# Tuning a nanobody against a DUF2513 protein

The target is a DUF2513 domain-containing protein from Ignavibacteriota: MKRDYDLIRFILIDVEADVDEWSDAVNQQAKAEYDVINGHVELLVDHGELKYPTDNKGQYDVLIDGTWIPSLCKLTMEGHDLLGNIRNPSIFKKIKQKVENIGGQVSLEIFKTVAAETFKSAVGIS

The starting nanobody (VHH) is: QVQLQESGGGLVQAGGSLRLSCAVSGITVSNYVMYWYRQAPGKQRELVAIIYKKGIIKYADSAKGRFTISRDNTKNTVYLQMDNLKPEDTAVYYCNALDPDGAYWGQGTQVTVSS

A model of the two together, with the target as the first chain:
Amino acid sequence: MKRDYDLIRFILIDVEADVDEWSDAVNQQAKAEYDVINGHVELLVDHGELKYPTDNKGQYDVLIDGTWIPSLCKLTMEGHDLLGNIRNPSIFKKIKQKVENIGGQVSLEIFKTVAAETFKSAVGIS
Amino acid sequence: QVQLQESGGGLVQAGGSLRLSCAVSGITVSNYVMYWYRQAPGKQRELVAIIYKKGIIKYADSAKGRFTISRDNTKNTVYLQMDNLKPEDTAVYYCNALDPDGAYWGQGTQVTVSS
Repeated sequence: MKRDYDLIRFILIDVEADVDEWSDAVNQQAKAEYDVINGHVELLVDHGELKYPTDNKGQYDVLIDGTWIPSLCKLTMEGHDLLGNIRNPSIFKKIKQKVENIGGQVSLEIFKTVAAETFKSAVGIS
Repeated sequence: QVQLQESGGGLVQAGGSLRLSCAVSGITVSNYVMYWYRQAPGKQRELVAIIYKKGIIKYADSAKGRFTISRDNTKNTVYLQMDNLKPEDTAVYYCNALDPDGAYWGQGTQVTVSS
């Protein structure tokens, strides 16, 4: 699955807002392809930026059709930190430019590192 | 201590109505995604209706037009009004509460619709 970091940013914003349904920004970015949205949510949950309830067998409690419900997602500390680094559109544009200069498709861990470094540089925080 | 208690099931003639109640203690229902599902013998669990935290409601196709989910935050109770009941609606009906931290289940209430 290609990672869409614009979509990731919109998903994190929606989860922070505790929306009942994914926003127009999420749906437009994913071109209303729900498997794309669900795949990115699962990536973020597996990687630890989001939390989602599990059943008594430890499996994610998604709907029978595989749908992840936005209001059942919660930002973890890692998710809050990532969102804090990428929320600002001007800083996010710089982060994407740096990722493109590295070769375009980077792991989420590399993306998070570039995001944190770019954010700290932009706001002068050590 | 969290408890979900379903009630209102029973035997009813086809074309009749029942109102199921899910009385909840230990949590506030408006902070949770609340839903009803049902399971008939030999069948998989079937979603019936969902009421989301901010009040958006969705129905399974089998329930649309006949069933109504509602929430009374002052009584901390979720309802399922079931109208124009059919024999294929016969099942155990369960109430669930989910949030990011976990899930709570009721014990279920039997609905039997005779022809």

The site consists mostly of target loops, with an acidic stretch (D18, D20, E21), a nonpolar patch (P53, L63, I69, L72) and the lysines K51 and K74. At the start, binder CDR2 meets the acidic stretch, while CDR3 lies against L72 and the lysines.

Every structure here is a computed model, and every binding outcome is a prediction drawn from such models. Each round mutates the best binder so far, called the reference. Numbering is sequential along each chain rather than by an antibody scheme.

## Round 1: Y52->F

Y52->F in CDR2 ranks level with the starting design, which remains the reference. Either ring rests against target D20 and I69, suggesting that the hydroxyl adds little. Binder K54 loses its hydrogen bonds to the backbone of target A17 and D18, at no apparent net cost.

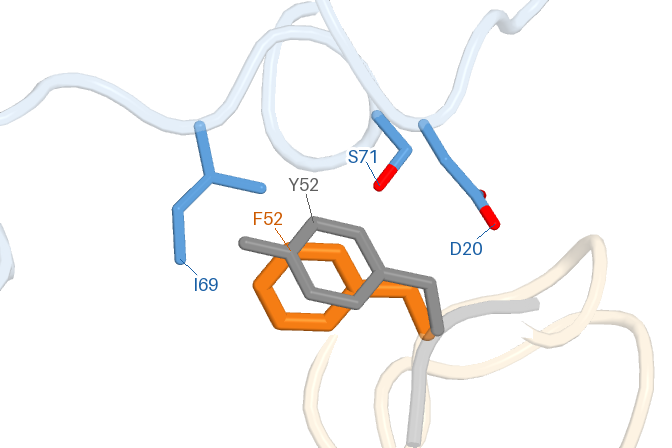
Y52->F near target D20, I69 and S71, with the old side chain gray, the new one orange and target residues blue. In every panel, a dashed line is a polar contact in that particular model; only those that persist from model to model count as bonds in the text.

## Round 2: G102->V

G102->V in CDR3 is expected to give a much weaker binder. The glycine only grazes target P53, and the mutant has no reliable pose. Valine may crowd this spot or forbid a backbone shape that glycine allows.

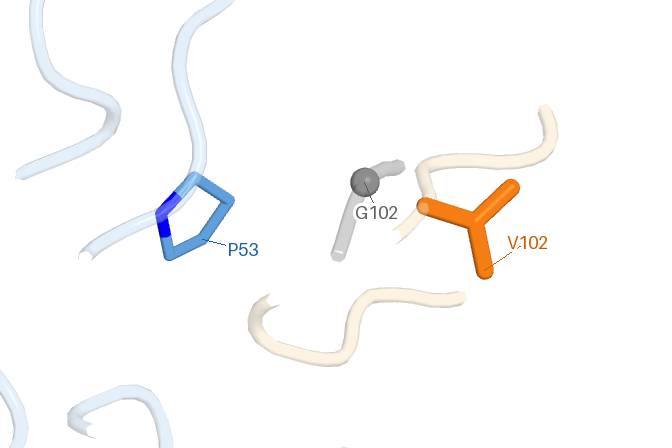
G102->V beside target P53.

## Round 3: P100->R

With P100->R in CDR3, the design ranks lower. Proline sits against target L72 and K74, whereas the arginine version cannot be placed with confidence. The mutation plausibly loosens the loop while bringing a positive charge toward the target's lysines.

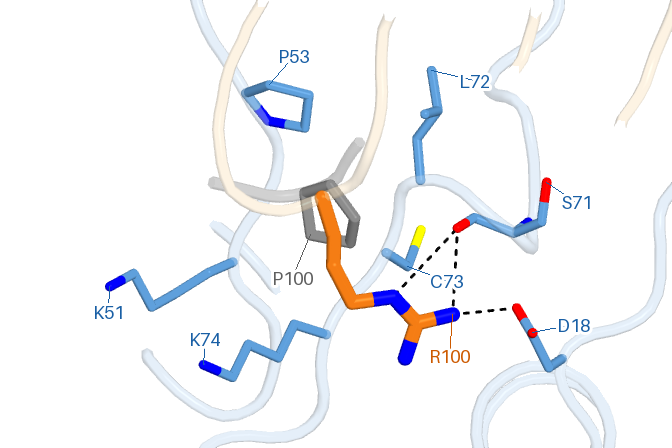
P100->R among target K51, P53, L72 and K74.

## Round 4: Y35->H and D99->K

Together, Y35->H in CDR1 and D99->K in CDR3 are predicted to destabilize the complex severely. Y35 has no lasting contact, D99 just brushes target P53 and L72, and the mutant's pose is uncertain. Either the smaller polar ring or the charge reversal could be responsible.

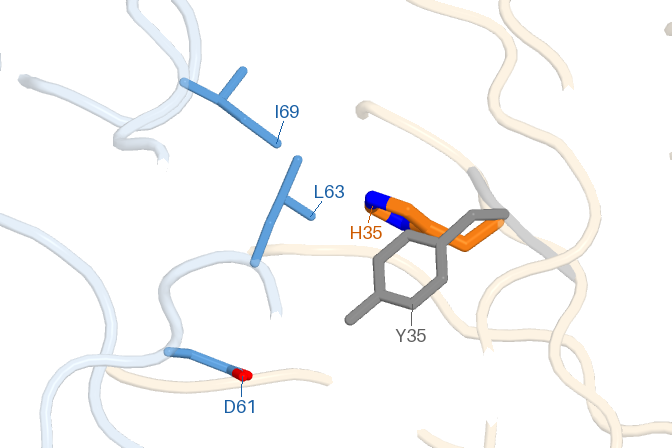
Y35->H laid onto the earlier design's pose, near target D61, L63 and I69.

## Round 5: L98->Y

L98->Y in CDR3 ranks far lower. Leucine leans on target L72, but with tyrosine no dependable pose emerges. The large, rigid ring may simply not fit.

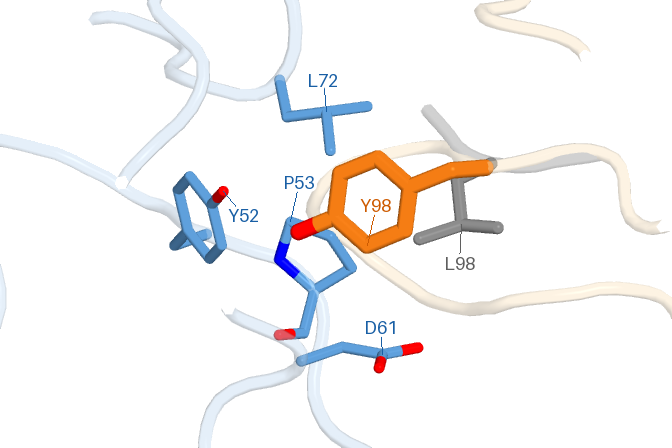
L98->Y laid onto the earlier design's pose, near target Y52, P53, D61 and L72.

## Round 6: D101->W

A much weaker binder is expected from D101->W in CDR3. Aspartate forms a salt bridge with target K51, which tryptophan cannot do, and the mutant lacks a trustworthy pose. Losing the charge is a likely cause, though added bulk may contribute.

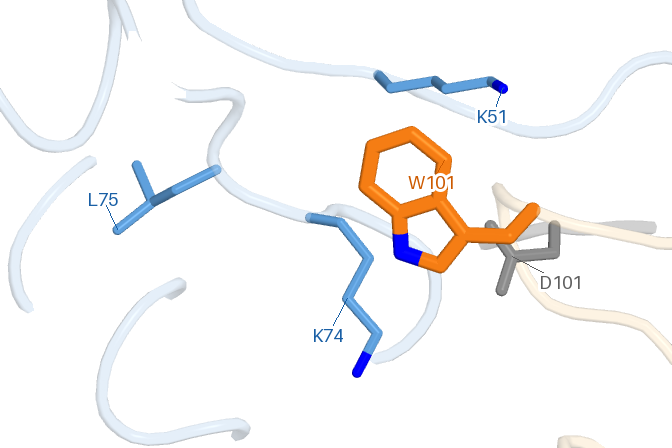
D101->W near target K51, K74 and L75.

## Round 7: Y35->F

Y35->F in CDR1 is predicted to stabilize the complex, and it becomes the reference. Tyrosine makes no steady contact, while phenylalanine lightly touches target I69. The pose also shifts: binder W105 meets target Y60, and binder I50 leaves target L63. Removing the hydroxyl may let the ring settle toward a nonpolar surface, although the shift makes the cause hard to pin down.

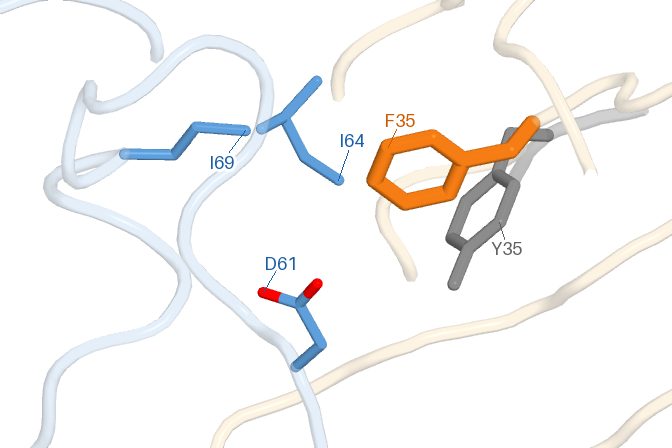
Y35->F near target D61, I64 and I69.

## Round 8: G55->P

G55->P in CDR2 ranks far below the new reference. Glycine's backbone hydrogen-bonds to target D20, and the proline mutant yields no convincing pose. Proline has no backbone NH to donate and restricts the turn, either of which could spoil the grip on D20.

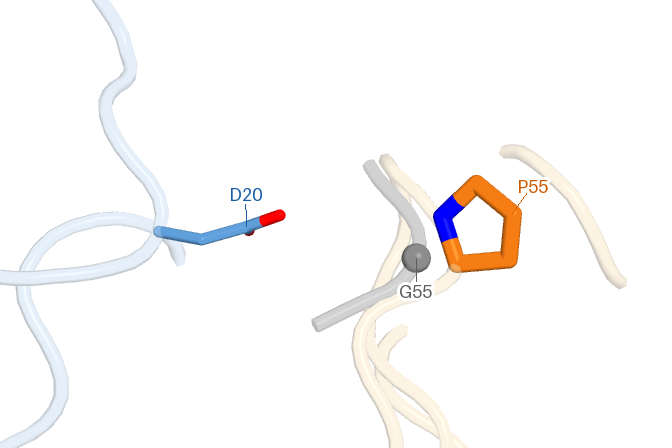
G55->P beside target D20.

## Round 9: Y52->F and I56->A

The CDR2 pair Y52->F and I56->A is expected to make a much stronger binder, and both are carried forward. F52 lies against target D20 and I69, as tyrosine did. A56 keeps isoleucine's backbone hydrogen bond to D20 and its contact with target D20 and E21. Binder W105 lets go of target Y60.

These contacts don't explain the gain. Perhaps a methyl group suits the acidic surroundings better than a bulky hydrophobe, but this round alone cannot separate the mutations.

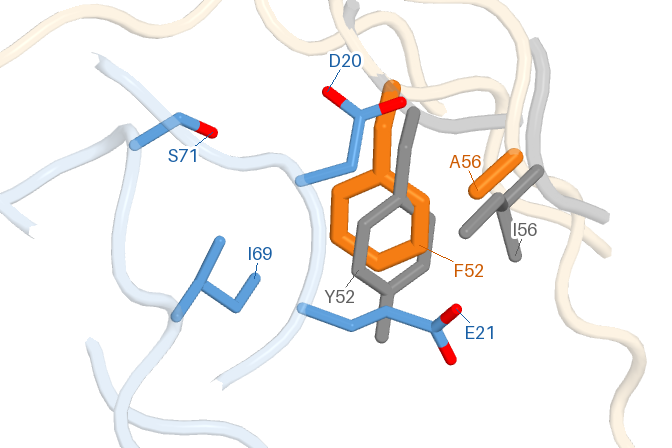
Y52->F and I56->A near target D20, E21, I69 and S71.

## Round 10: L98->T

L98->T in CDR3 ranks higher and joins the reference. Leucine by now touches both target P53 and L72, and threonine does likewise, so the contacts offer no clear reason. Given tyrosine's result in round 5, this looks like a tight space that favors a compact side chain.

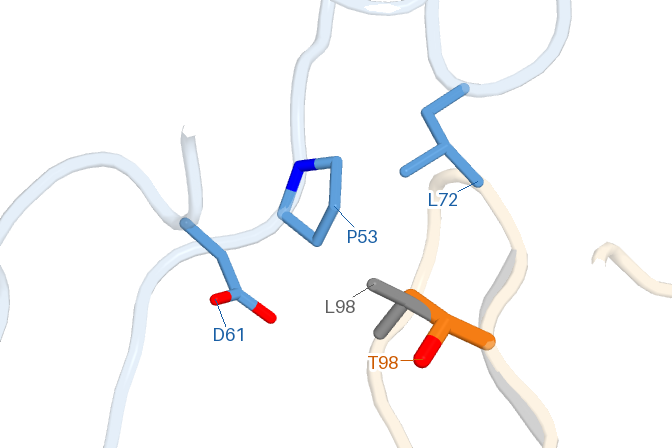
L98->T near target P53, D61 and L72.

## Round 11: F52->Y

Reverting with F52->Y leaves the ranking essentially unchanged, so the reference keeps F52. Both rings contact target D20 and I69. Since the hydroxyl makes little difference with A56 present, the gain in round 9 points to I56->A.

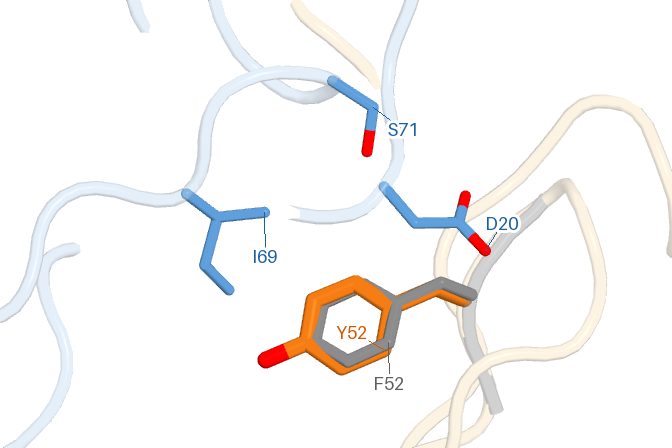
F52->Y near target D20, I69 and S71.

## Round 12: F35->M

F35->M in CDR1 is predicted to destabilize the complex. Phenylalanine now sits firmly against target I69, while methionine holds no persistent contact. A flat, nonpolar ring seems to fill this space better than a flexible chain.

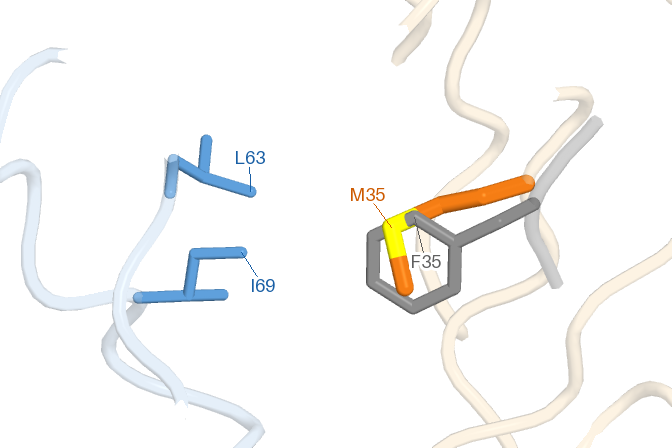
F35->M near target L63 and I69.

## Round 13: D101->W

Retried on the current reference, D101->W is expected to give a weaker binder, though the drop is smaller than in round 6. This time tryptophan lies against target K51 and K74. That packing apparently fails to replace aspartate's salt bridge to K51.

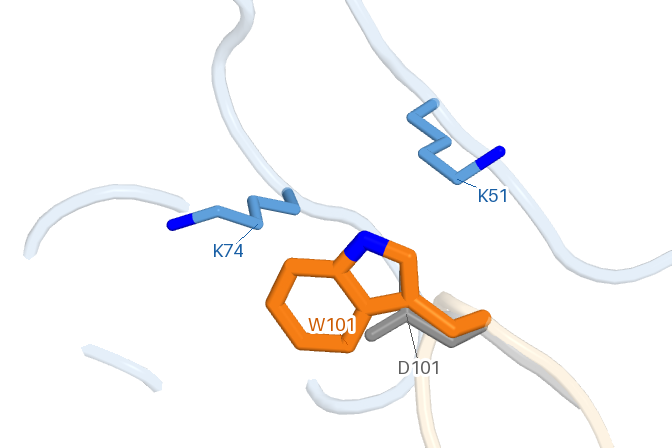
D101->W near target K51 and K74.

## Round 14: F52->M and D101->G

Combining F52->M in CDR2 with D101->G in CDR3 ranks lower. Methionine keeps target D20 but loses I69, and glycine gives up the salt bridge to target K51. Binder I50 moves from target L63 to I64, while binder K58 gains contact with I64 and a salt bridge to target E21. Either mutation could account for the decline.

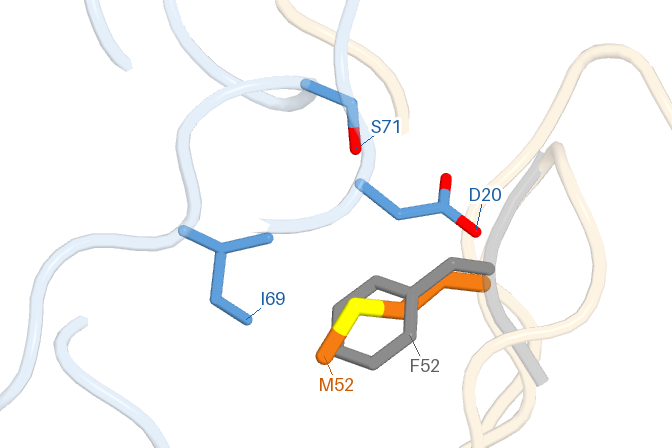
F52->M near target D20, I69 and S71.

## Round 15: F52->L and D101->E

Predicted stability falls with F52->L and D101->E, a pair that destabilizes the modeled complex. Leucine preserves the contacts with target D20 and I69, and glutamate bridges to target K74 as well as K51. Binder L47 reaches target I64 and binder K58 pairs with target E21, but binder I50 loses target L63.

Extra salt bridges thus don't guarantee a gain. The missing ring or the longer acid might be to blame, and neither is tested alone.

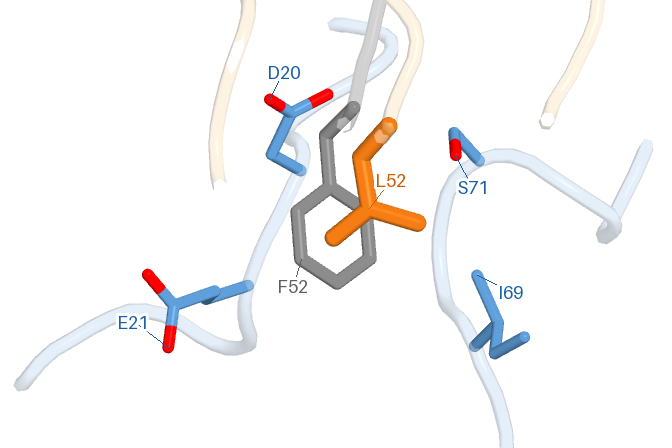
F52->L near target D20, E21, I69 and S71.

## Round 16: P100->M

P100->M in CDR3 is expected to be a far weaker binder. Proline contacts target L72 and K74, whereas methionine trades L72 for K51. Binder T98 also loses target P53, and binder D101 loses its salt bridge to K51. Together with round 3, this suggests that proline holds CDR3 in shape and positions its neighbors.

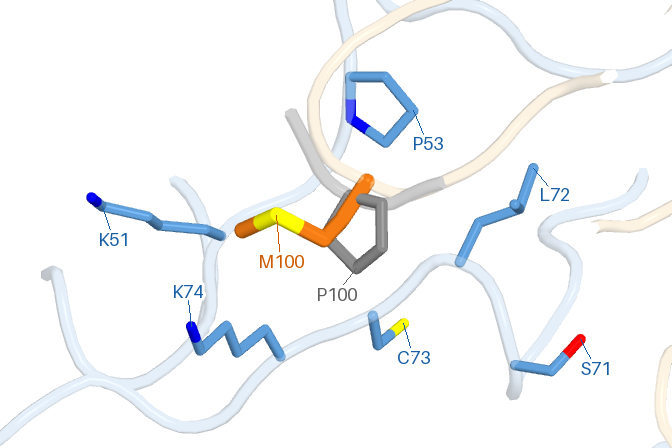
P100->M among target K51, P53, L72 and K74.

## Round 17: F52->H

F52->H in CDR2 ranks on a par with the reference, which keeps F52. Histidine stays against target D20 but no longer touches I69, so that contact appears dispensable at this position.

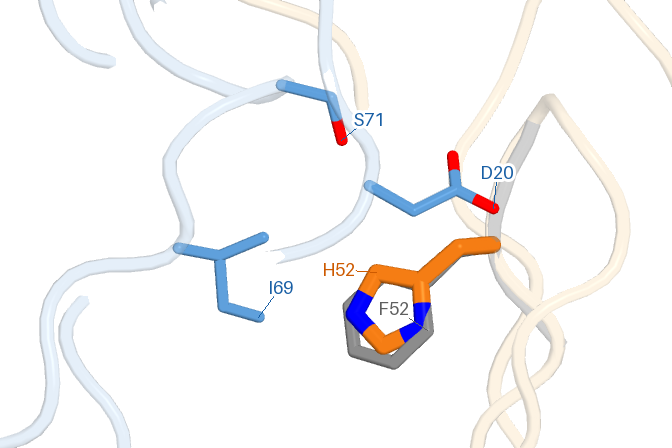
F52->H near target D20, I69 and S71.

## The overall best design

The reference from round 10 finishes on top, carrying Y35->F, Y52->F, I56->A and L98->T. It ranks far higher than the start, and its interface is modeled with confidence.

Its sequence is: QVQLQESGGGLVQAGGSLRLSCAVSGITVSNYVMFWYRQAPGKQRELVAIIFKKGAIKYADSAKGRFTISRDNTKNTVYLQMDNLKPEDTAVYYCNATDPDGAYWGQGTQVTVSS

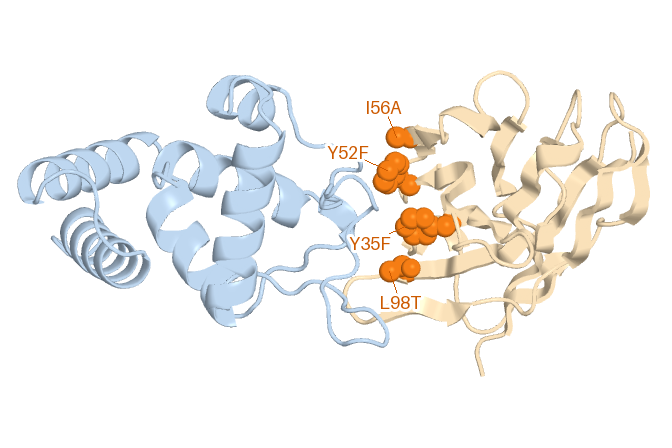
The final complex, with the target pale blue, the binder pale orange and side chains that differ from the start as orange spheres.

## What this target wants from a binder

At the acidic stretch, the predictions favor a CDR2 loop whose backbone, from K53 through A56, hydrogen-bonds to target D20. They support glycine at 55, a small side chain at 56 and a ring at 52, where F, Y and H perform alike. Binder K53 and K58 form salt bridges to target D18 and D65 in the final model, though neither is tested by mutation.

At the nonpolar patch, they favor phenylalanine at 35 against target I69 and compact threonine at 98 against target P53 and L72. The untested binder residues V33 and I50 cover target L72 and L63. The rest of CDR3 does best with proline at 100, aspartate at 101 facing target K51, and glycine at 102.

The predictions argue against proline at 55, methionine at 35, long side chains at 100, and added bulk at 98, 101 or 102. Here, keeping loop shape and trimming side chains fares better than reaching for more contacts.